The target is a DUF2325 domain-containing protein from Thermodesulfobacteriota.

Target sequence: MNVVLIGGMDRLERHYIEEAENCGVKLKVFSKSQTGLSSKIGSAEALILFTNKVSHRIRNEALNMAKARNIPVHMCHSCGICSLRTCLLNCLSPQ

Starting binder: NKYVKQIFNLMKHAQSAEQLARVMANLFEKLRHSKKKQREFAKGLEMAIKRTERDLRENPHLHSHEDYQRRLRVLKMAKKVLPELRRKAAQ

Structure prediction before any mutation:
């Protein structure tokens, strides 16, 4: 399963990816404002958005792209590993 | 078996028995193109159940009462799911 993570702490990027791998998820991380979001989202089956650690501009861009591509978005209010686990489990358990 | 660690971690962190059941069903269905991989997944679930039983038996006081009970409910659901996945993988 391909998932894109928007936001979070740069120093935790490796830990985010490792945690996702432990759940069987291929995770791409955009923890800073940078270009290429559109190309990375193109392969995603879901987005995880850390709302407490993301700029309003990047958040709005990600939400607009997800809406346009009908990609589900899971919002996390914190950027810790426990919060990521919750969002990953939600991505893996479709309703 | 490459699924054991993944399933053990999913069982450890699942918020409910129902969530674990949905996750197992979804991951198993994604393997529908390969009966061999489905059988390996079911064996991985069996091995993860045994690993979870051992972890809970040897480390009963490393969890809060609530976390321990949550893991027991998840374990019970995993044991209920296993025979269904084995049956489907054999078909």
């Amino acid at each position: 399963m391909n998932v894109v993570l928007i936001g979070g702490m740069d120093r935790l990027e490796r830990h985010y990816i490792e945690e996702a791998e432990n759940c069987g998820v291929k995770l791409k991380v955009f923890s800073k404002s940078q270009t290429g979001l559109s190309s990375k989202i193109g392969s995603a089956e879901a987005l995880i958005l850390f709302t407490n650690k993301v700029s309003h501009r990047i958040r709005n861009e990600a939400l607009n792209m997800a809406k346009a591509r009908n990609i589900p978005v899971h919002m996390c209010h914190s950027c810790g590993i426990c919060s990521l686990r919750t969002c990953l489990l939600n991505c893996l358990s479709p309703q | 078996n490459k699924y054991v660690k993944q399933i053990f971690n999913l069982m450890k962190h699942a918020q409910s028995a129902e969530q674990l059941a949905r996750v197992m069903a979804n991951l198993f269905e994604k393997l529908r193109h390969s009966k061999k991989k489905q059988r390996e997944f079911a064996k991985g679930l069996e091995m993860a159940i045994k690993r979870t039983e051992r972890d809970l038996r040897e480390n009963p006081h490393l969890h809060s009462h609530e976390d321990y009970q949550r893991r027991l409910r998840v374990l019970k659901m995993a044991k209920k799911v296993l025979p269904e996945l084995r049956r489907k993988a054999a078909q």

All structures here are predicted, and every effect on binding is a computed judgment of the interface rather than a measurement.

We begin with N26Q, on the binder's second helix, where the asparagine hydrogen-bonds to the backbone of target L92 and rests against P94. Under N26Q, predicted affinity drops sharply, and the starting design remains our reference. The variant has no reliable placement on the target. Presumably one extra methylene carries the amide past its backbone partner.

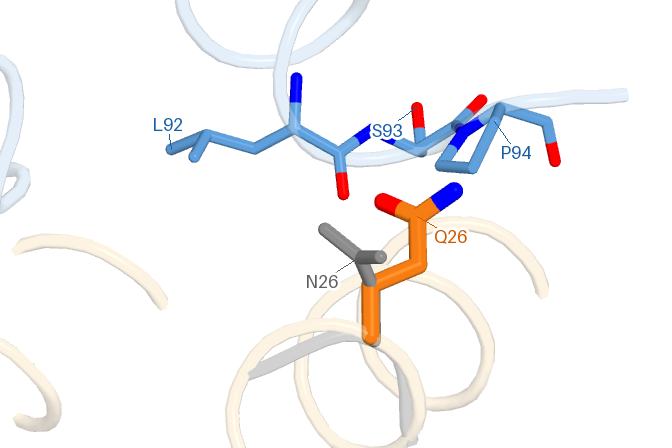
N26Q overlaid on the reference pose, with the old side chain gray, the new one orange, and target L92, S93 and P94 blue. The close-ups each come from a single predicted structure, whose polar contacts are dashed; the discussion ignores those that don't recur across predictions.

V23I alters a second-helix valine that touches target L92 and S93. With this change, binding is predicted to go up substantially, and the variant becomes the reference. Isoleucine keeps both contacts and reaches target L89, as binder L10 and Q19 now do too. The added methyl group likely completes a hydrophobic cluster around that leucine.

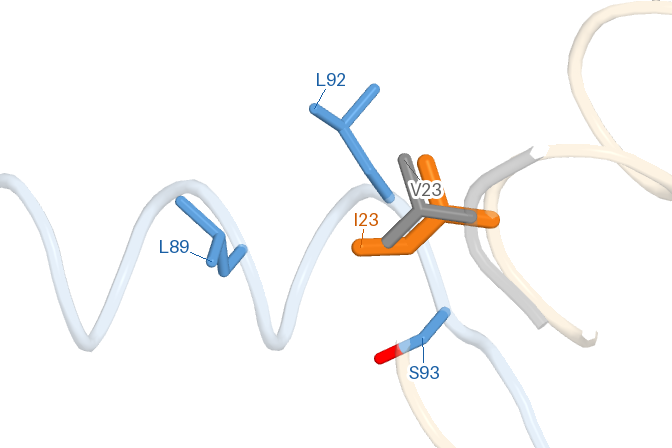
V23I with target L89, L92 and S93.

Next, L10R comes with R22M. Binder L10, on the first helix, lies against target C23 and L89, while R22, on the second, meets target S93. This variant is expected to bind much less strongly. No convincing complex forms. Burying a charge at position 10 is a plausible cause, though the two changes cannot be separated.

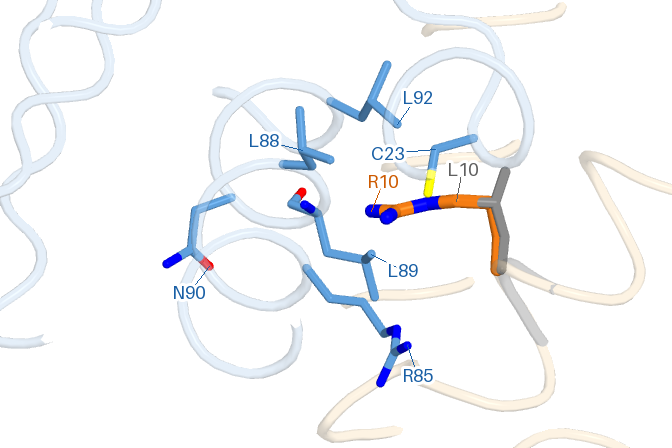
L10R overlaid on the reference pose, with target C23, R85, L88, L89, N90 and L92.

I23H and K30Y replace the isoleucine touching target L89, L92 and S93, and a second-helix lysine salt-bridged to target E45. Under this pair, modelled affinity falls steeply. The pose becomes uncertain, and either change could be responsible: histidine brings polarity to a greasy patch, and tyrosine cannot supply the positive charge.

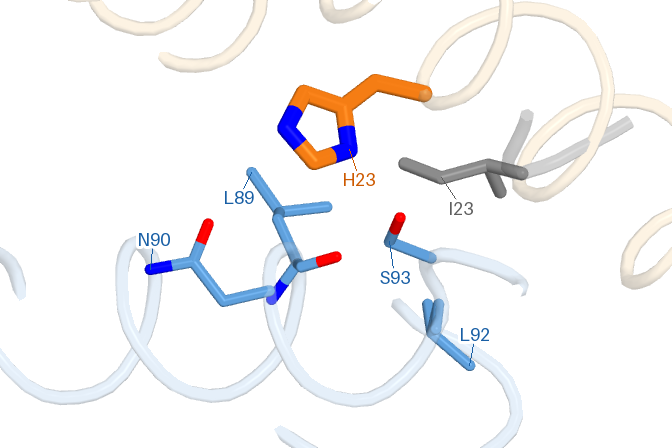
I23H with target L89, N90, L92 and S93.

H13I and Q19Y involve both helices. Binder H13 leans on target R85, and binder Q19 touches target L89 while hydrogen-bonding to N90. If both changes are applied, predicted binding goes down a long way. There is no dependable pose to inspect, but a branched side chain may fit poorly at 13, or a bulky ring at 19.

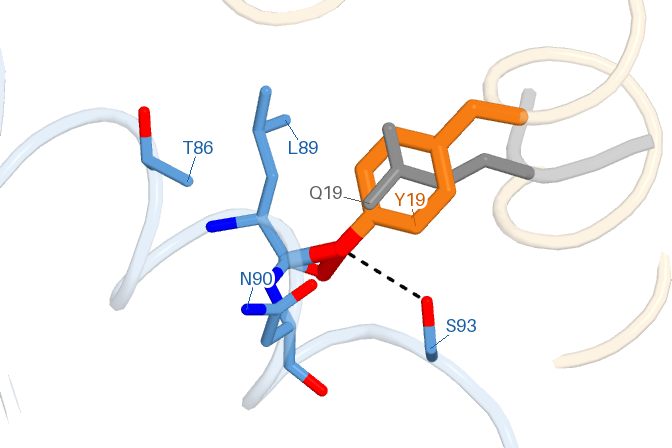
Q19Y with target T86, L89, N90 and S93.

E46K reverses a charge on the binder's third helix, at a position with no persistent target contact. The variant is predicted to bind about as strongly, and the reference stands. The lysine finds no steady partner either, which probably explains the indifference. Elsewhere, binder N9 gains a hydrogen bond to the backbone of target N22, without evident benefit.

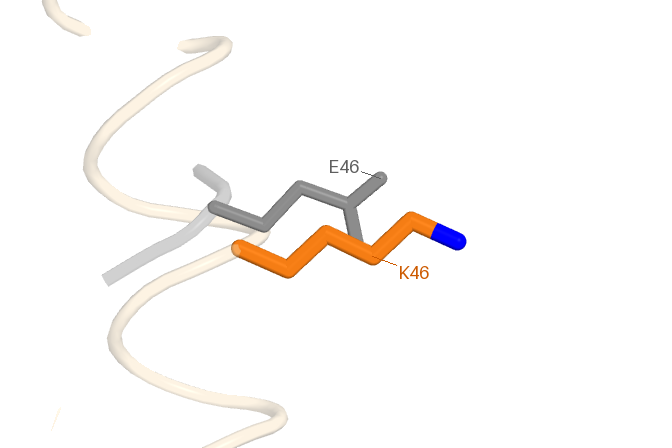
E46K, with no target residue near enough to draw.

L10M swaps the leucine against target C23 and L89 for a more flexible hydrophobic residue. Under L10M, computed affinity hardly moves, so leucine stays. Methionine retains only the C23 contact, while binder Q6 loses its hydrogen bond to the target's C23 backbone and binder Q19 leaves target L89. Keeping position 10 nonpolar seems to matter more than these details.

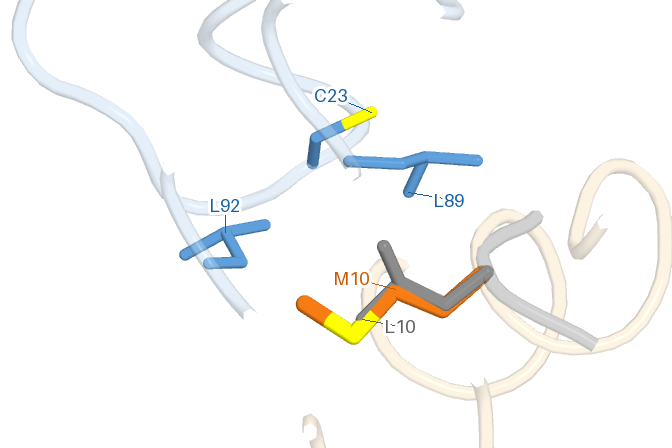
L10M with target C23, L89 and L92.

H13Q replaces the first-helix histidine beside target R85. With glutamine here, binding is expected to go down. The R85 contact survives, but binder Q6 no longer nestles against target C23, binder L10 leaves target L89, and binder Q19 loses its hydrogen bond to target N90. The ring may help seat the surrounding interface.

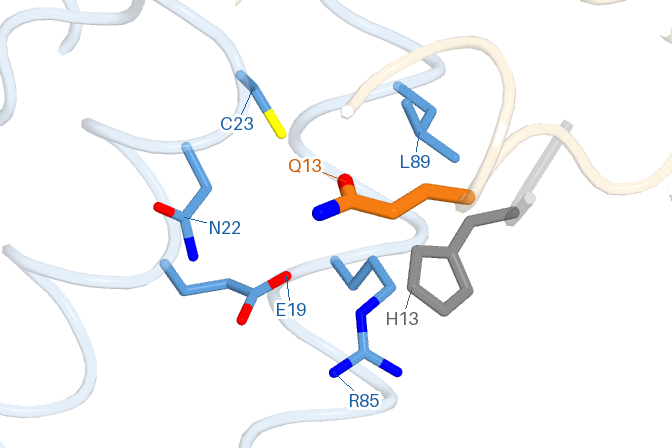
H13Q with target E19, N22, C23, R85 and L89.

L10N puts a small amide where leucine meets target C23 and L89. The L10N variant is predicted to bind far less strongly. It cannot be placed with confidence. Asparagine is close to leucine in shape, and methionine is tolerated, so polarity in a hydrophobic site is the likely problem.

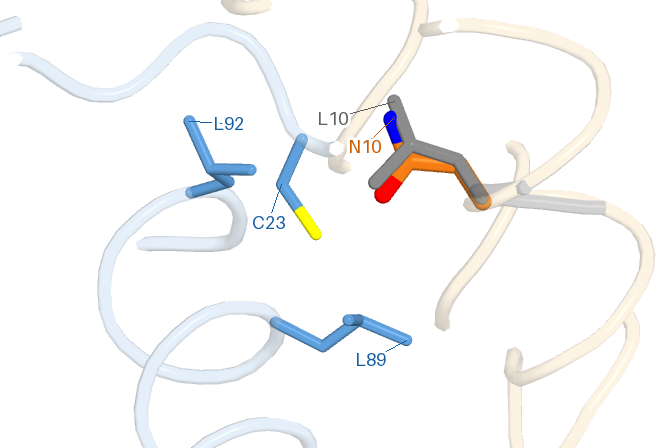
L10N overlaid on the reference pose, with target C23, L89 and L92.

K30R exchanges the lysine paired with target E45 for another base. Under K30R, predicted affinity moves upward, and the change joins V23I in the reference. Arginine preserves the salt bridge and also lies against target M1. Its longer reach and broad guanidinium group probably let it serve both neighbours.

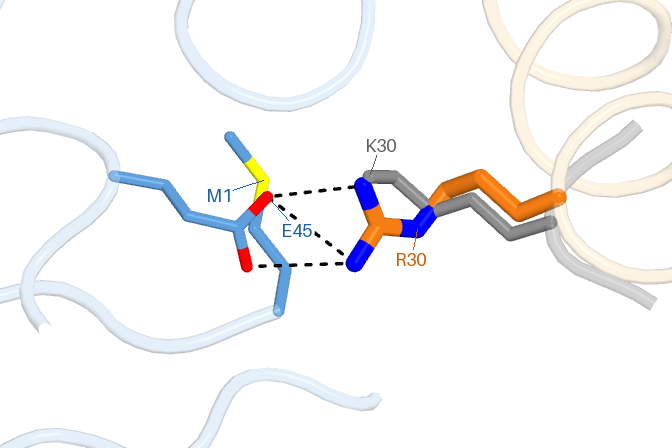
K30R with target M1 and E45.

H13Q returns on this new reference, where the histidine still rests on target R85. Applied here, it again lowers predicted binding. Glutamine keeps the R85 contact, but binder L10 once more parts from target L89. The repetition suggests that position 13 influences the packing one helical turn away.

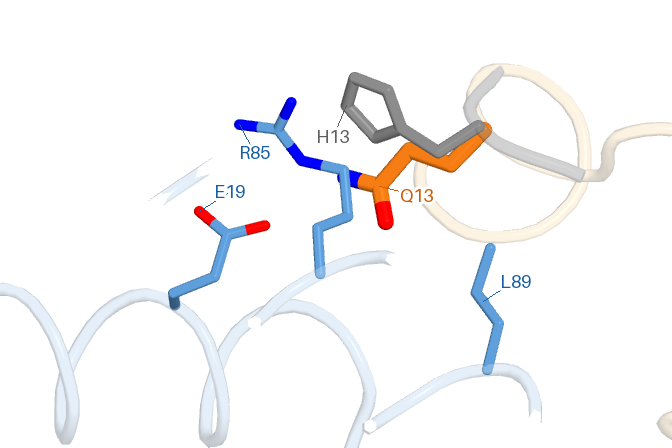
H13Q with target E19, R85 and L89.

Q19E turns the binder glutamine that touches target L89 and hydrogen-bonds to N90 into an acid. This variant is expected to bind far more weakly. No trustworthy pose emerges. Since the shape barely changes, the likely costs are a charge stripped of water beside target L89 and the loss of a hydrogen-bond donor.

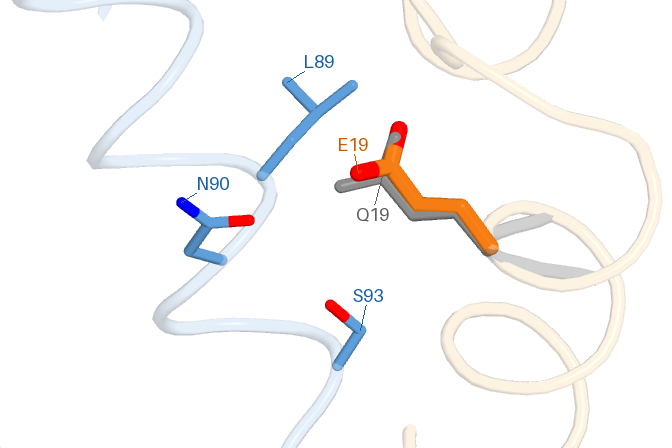
Q19E overlaid on the reference pose, with target L89, N90 and S93.

L10I and A17P alter the leucine on target C23 and L89 and an alanine early in the second helix that has no lasting target contact. Under these changes, modelled affinity is essentially level, and neither is kept. Isoleucine holds both contacts and adds target L92, proline stays out of the interface, and binder K5 gains a hydrogen bond to target N22. Another aliphatic residue apparently does leucine's job about equally well.

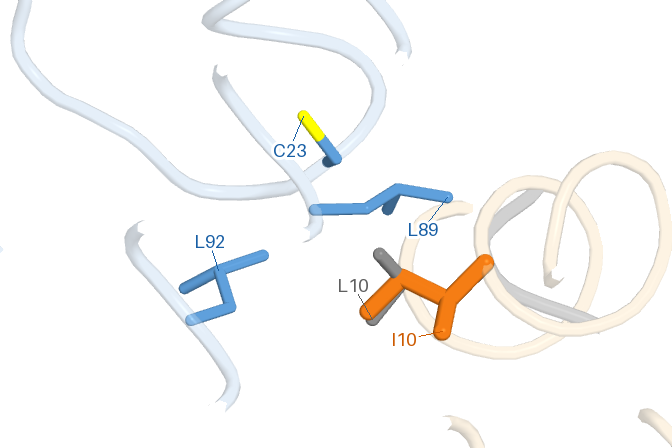
L10I with target C23, L89 and L92.

L10Y and H13D change that same leucine, against target C23 and L89, together with the histidine on target R85. If both are made, computed binding goes down heavily. Yet tyrosine touches target C23, L89 and L92 and hydrogen-bonds to the C23 backbone, while aspartate forms a salt bridge with R85. Against that, binder Q6 loses target G24 and binder Q19 loses target L89. The contacts alone do not explain so large a drop; crowding by the ring or the cost of burying polar groups might.

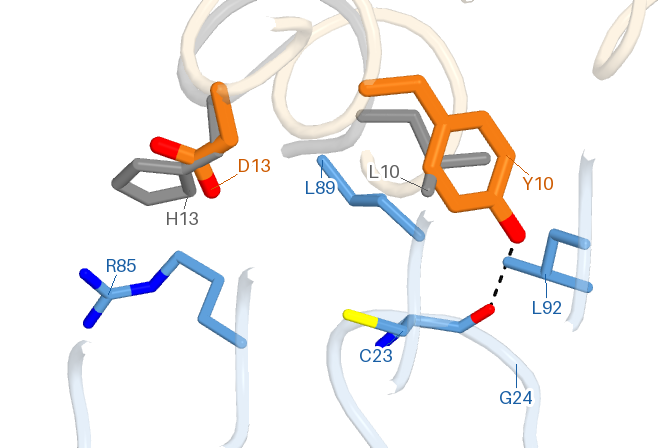
L10Y and H13D with target C23, G24, R85, L89 and L92.

H13W and Q19L replace the histidine on target R85 and the glutamine engaging target L89 and N90. The variant is predicted to bind roughly as well as the reference, which is retained. Tryptophan spreads across target E19, N22, C23 and R85, while leucine keeps L89 but gives up the N90 hydrogen bond. Binder K5 gains a hydrogen bond to target N22, and binder R22 leaves target S93. Gains and losses may cancel, but the N90 bond looks dispensable, at least in this pairing.

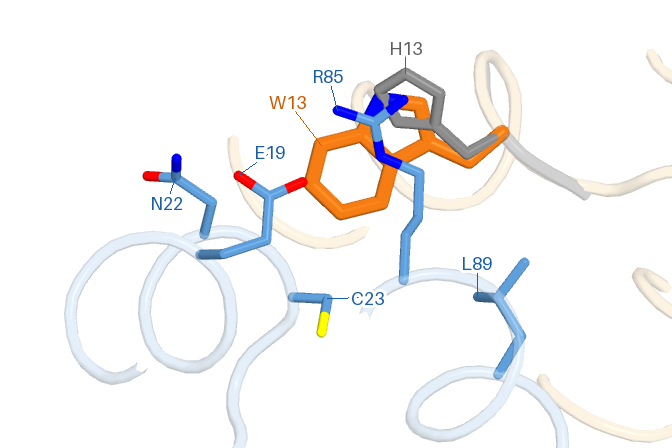
H13W with target E19, N22, C23, R85 and L89.

Q6M and N9V sit on the first helix, where the glutamine lies against target C23 and G24 and the asparagine only grazes target E19, N22 and C23. Under this pair, predicted affinity rises, and the variant becomes the reference. Methionine keeps the C23 and G24 contacts, and valine settles against N22. Nonpolar side chains are probably cheaper to bury here than amides, although neither change can be credited alone.

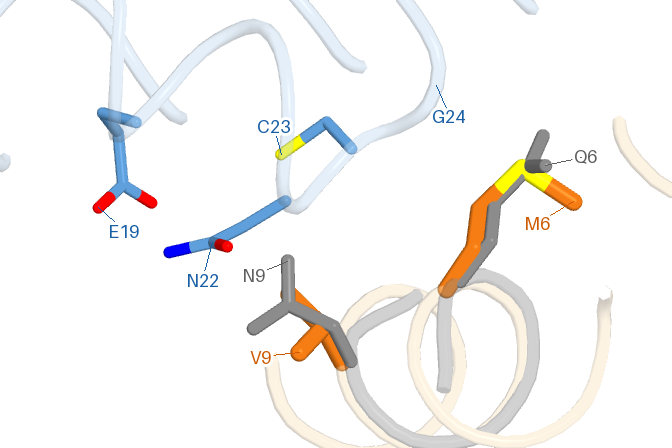
Q6M and N9V with target E19, N22, C23 and G24.

The best design overall carries Q6M, N9V, V23I and K30R. Its interface is modelled with confidence, and it is predicted to bind far better than the start.

Final sequence: NKYVKMIFVLMKHAQSAEQLARIMANLFERLRHSKKKQREFAKGLEMAIKRTERDLRENPHLHSHEDYQRRLRVLKMAKKVLPELRRKAAQ

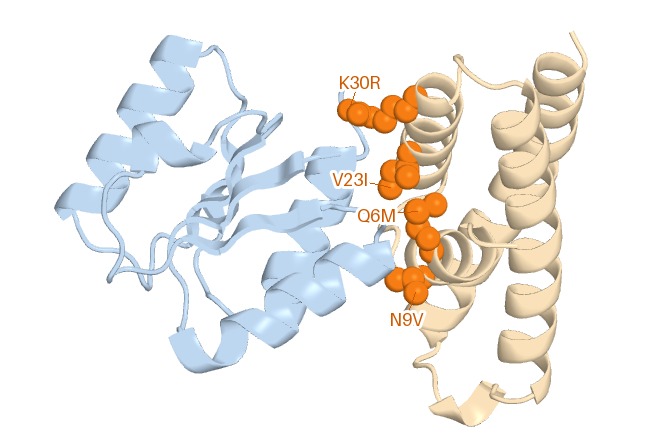
The whole final complex, with the target pale blue, the binder pale orange, and side chains that differ from the start as orange spheres.

Against this target, the predictions favor two helices presenting a hydrophobic centre to target C23, L89 and L92. Binder position 23 does best with isoleucine, and position 10 needs a medium-sized nonpolar side chain such as leucine, methionine or isoleucine. Methionine at 6 and valine at 9, taken together, suit the target's N22 to G24 stretch. Around that centre, the favored binder residues are histidine at 13 against target R85, neutral glutamine at 19 beside target L89 and N90, asparagine at 26 for the target's L92 backbone, and arginine at 30 for target E45 and M1. Tryptophan at 13 with leucine at 19 is a comparable alternative, and binder R22, on target S93, is never tested alone.

The predictions argue against a polar residue at binder position 10, glutamine at 13, an acid at 19 and a longer amide at 26. The pairs I23H with K30Y, H13I with Q19Y, and L10Y with H13D are also best avoided, the last showing that added hydrogen bonds and salt bridges need not improve predicted binding.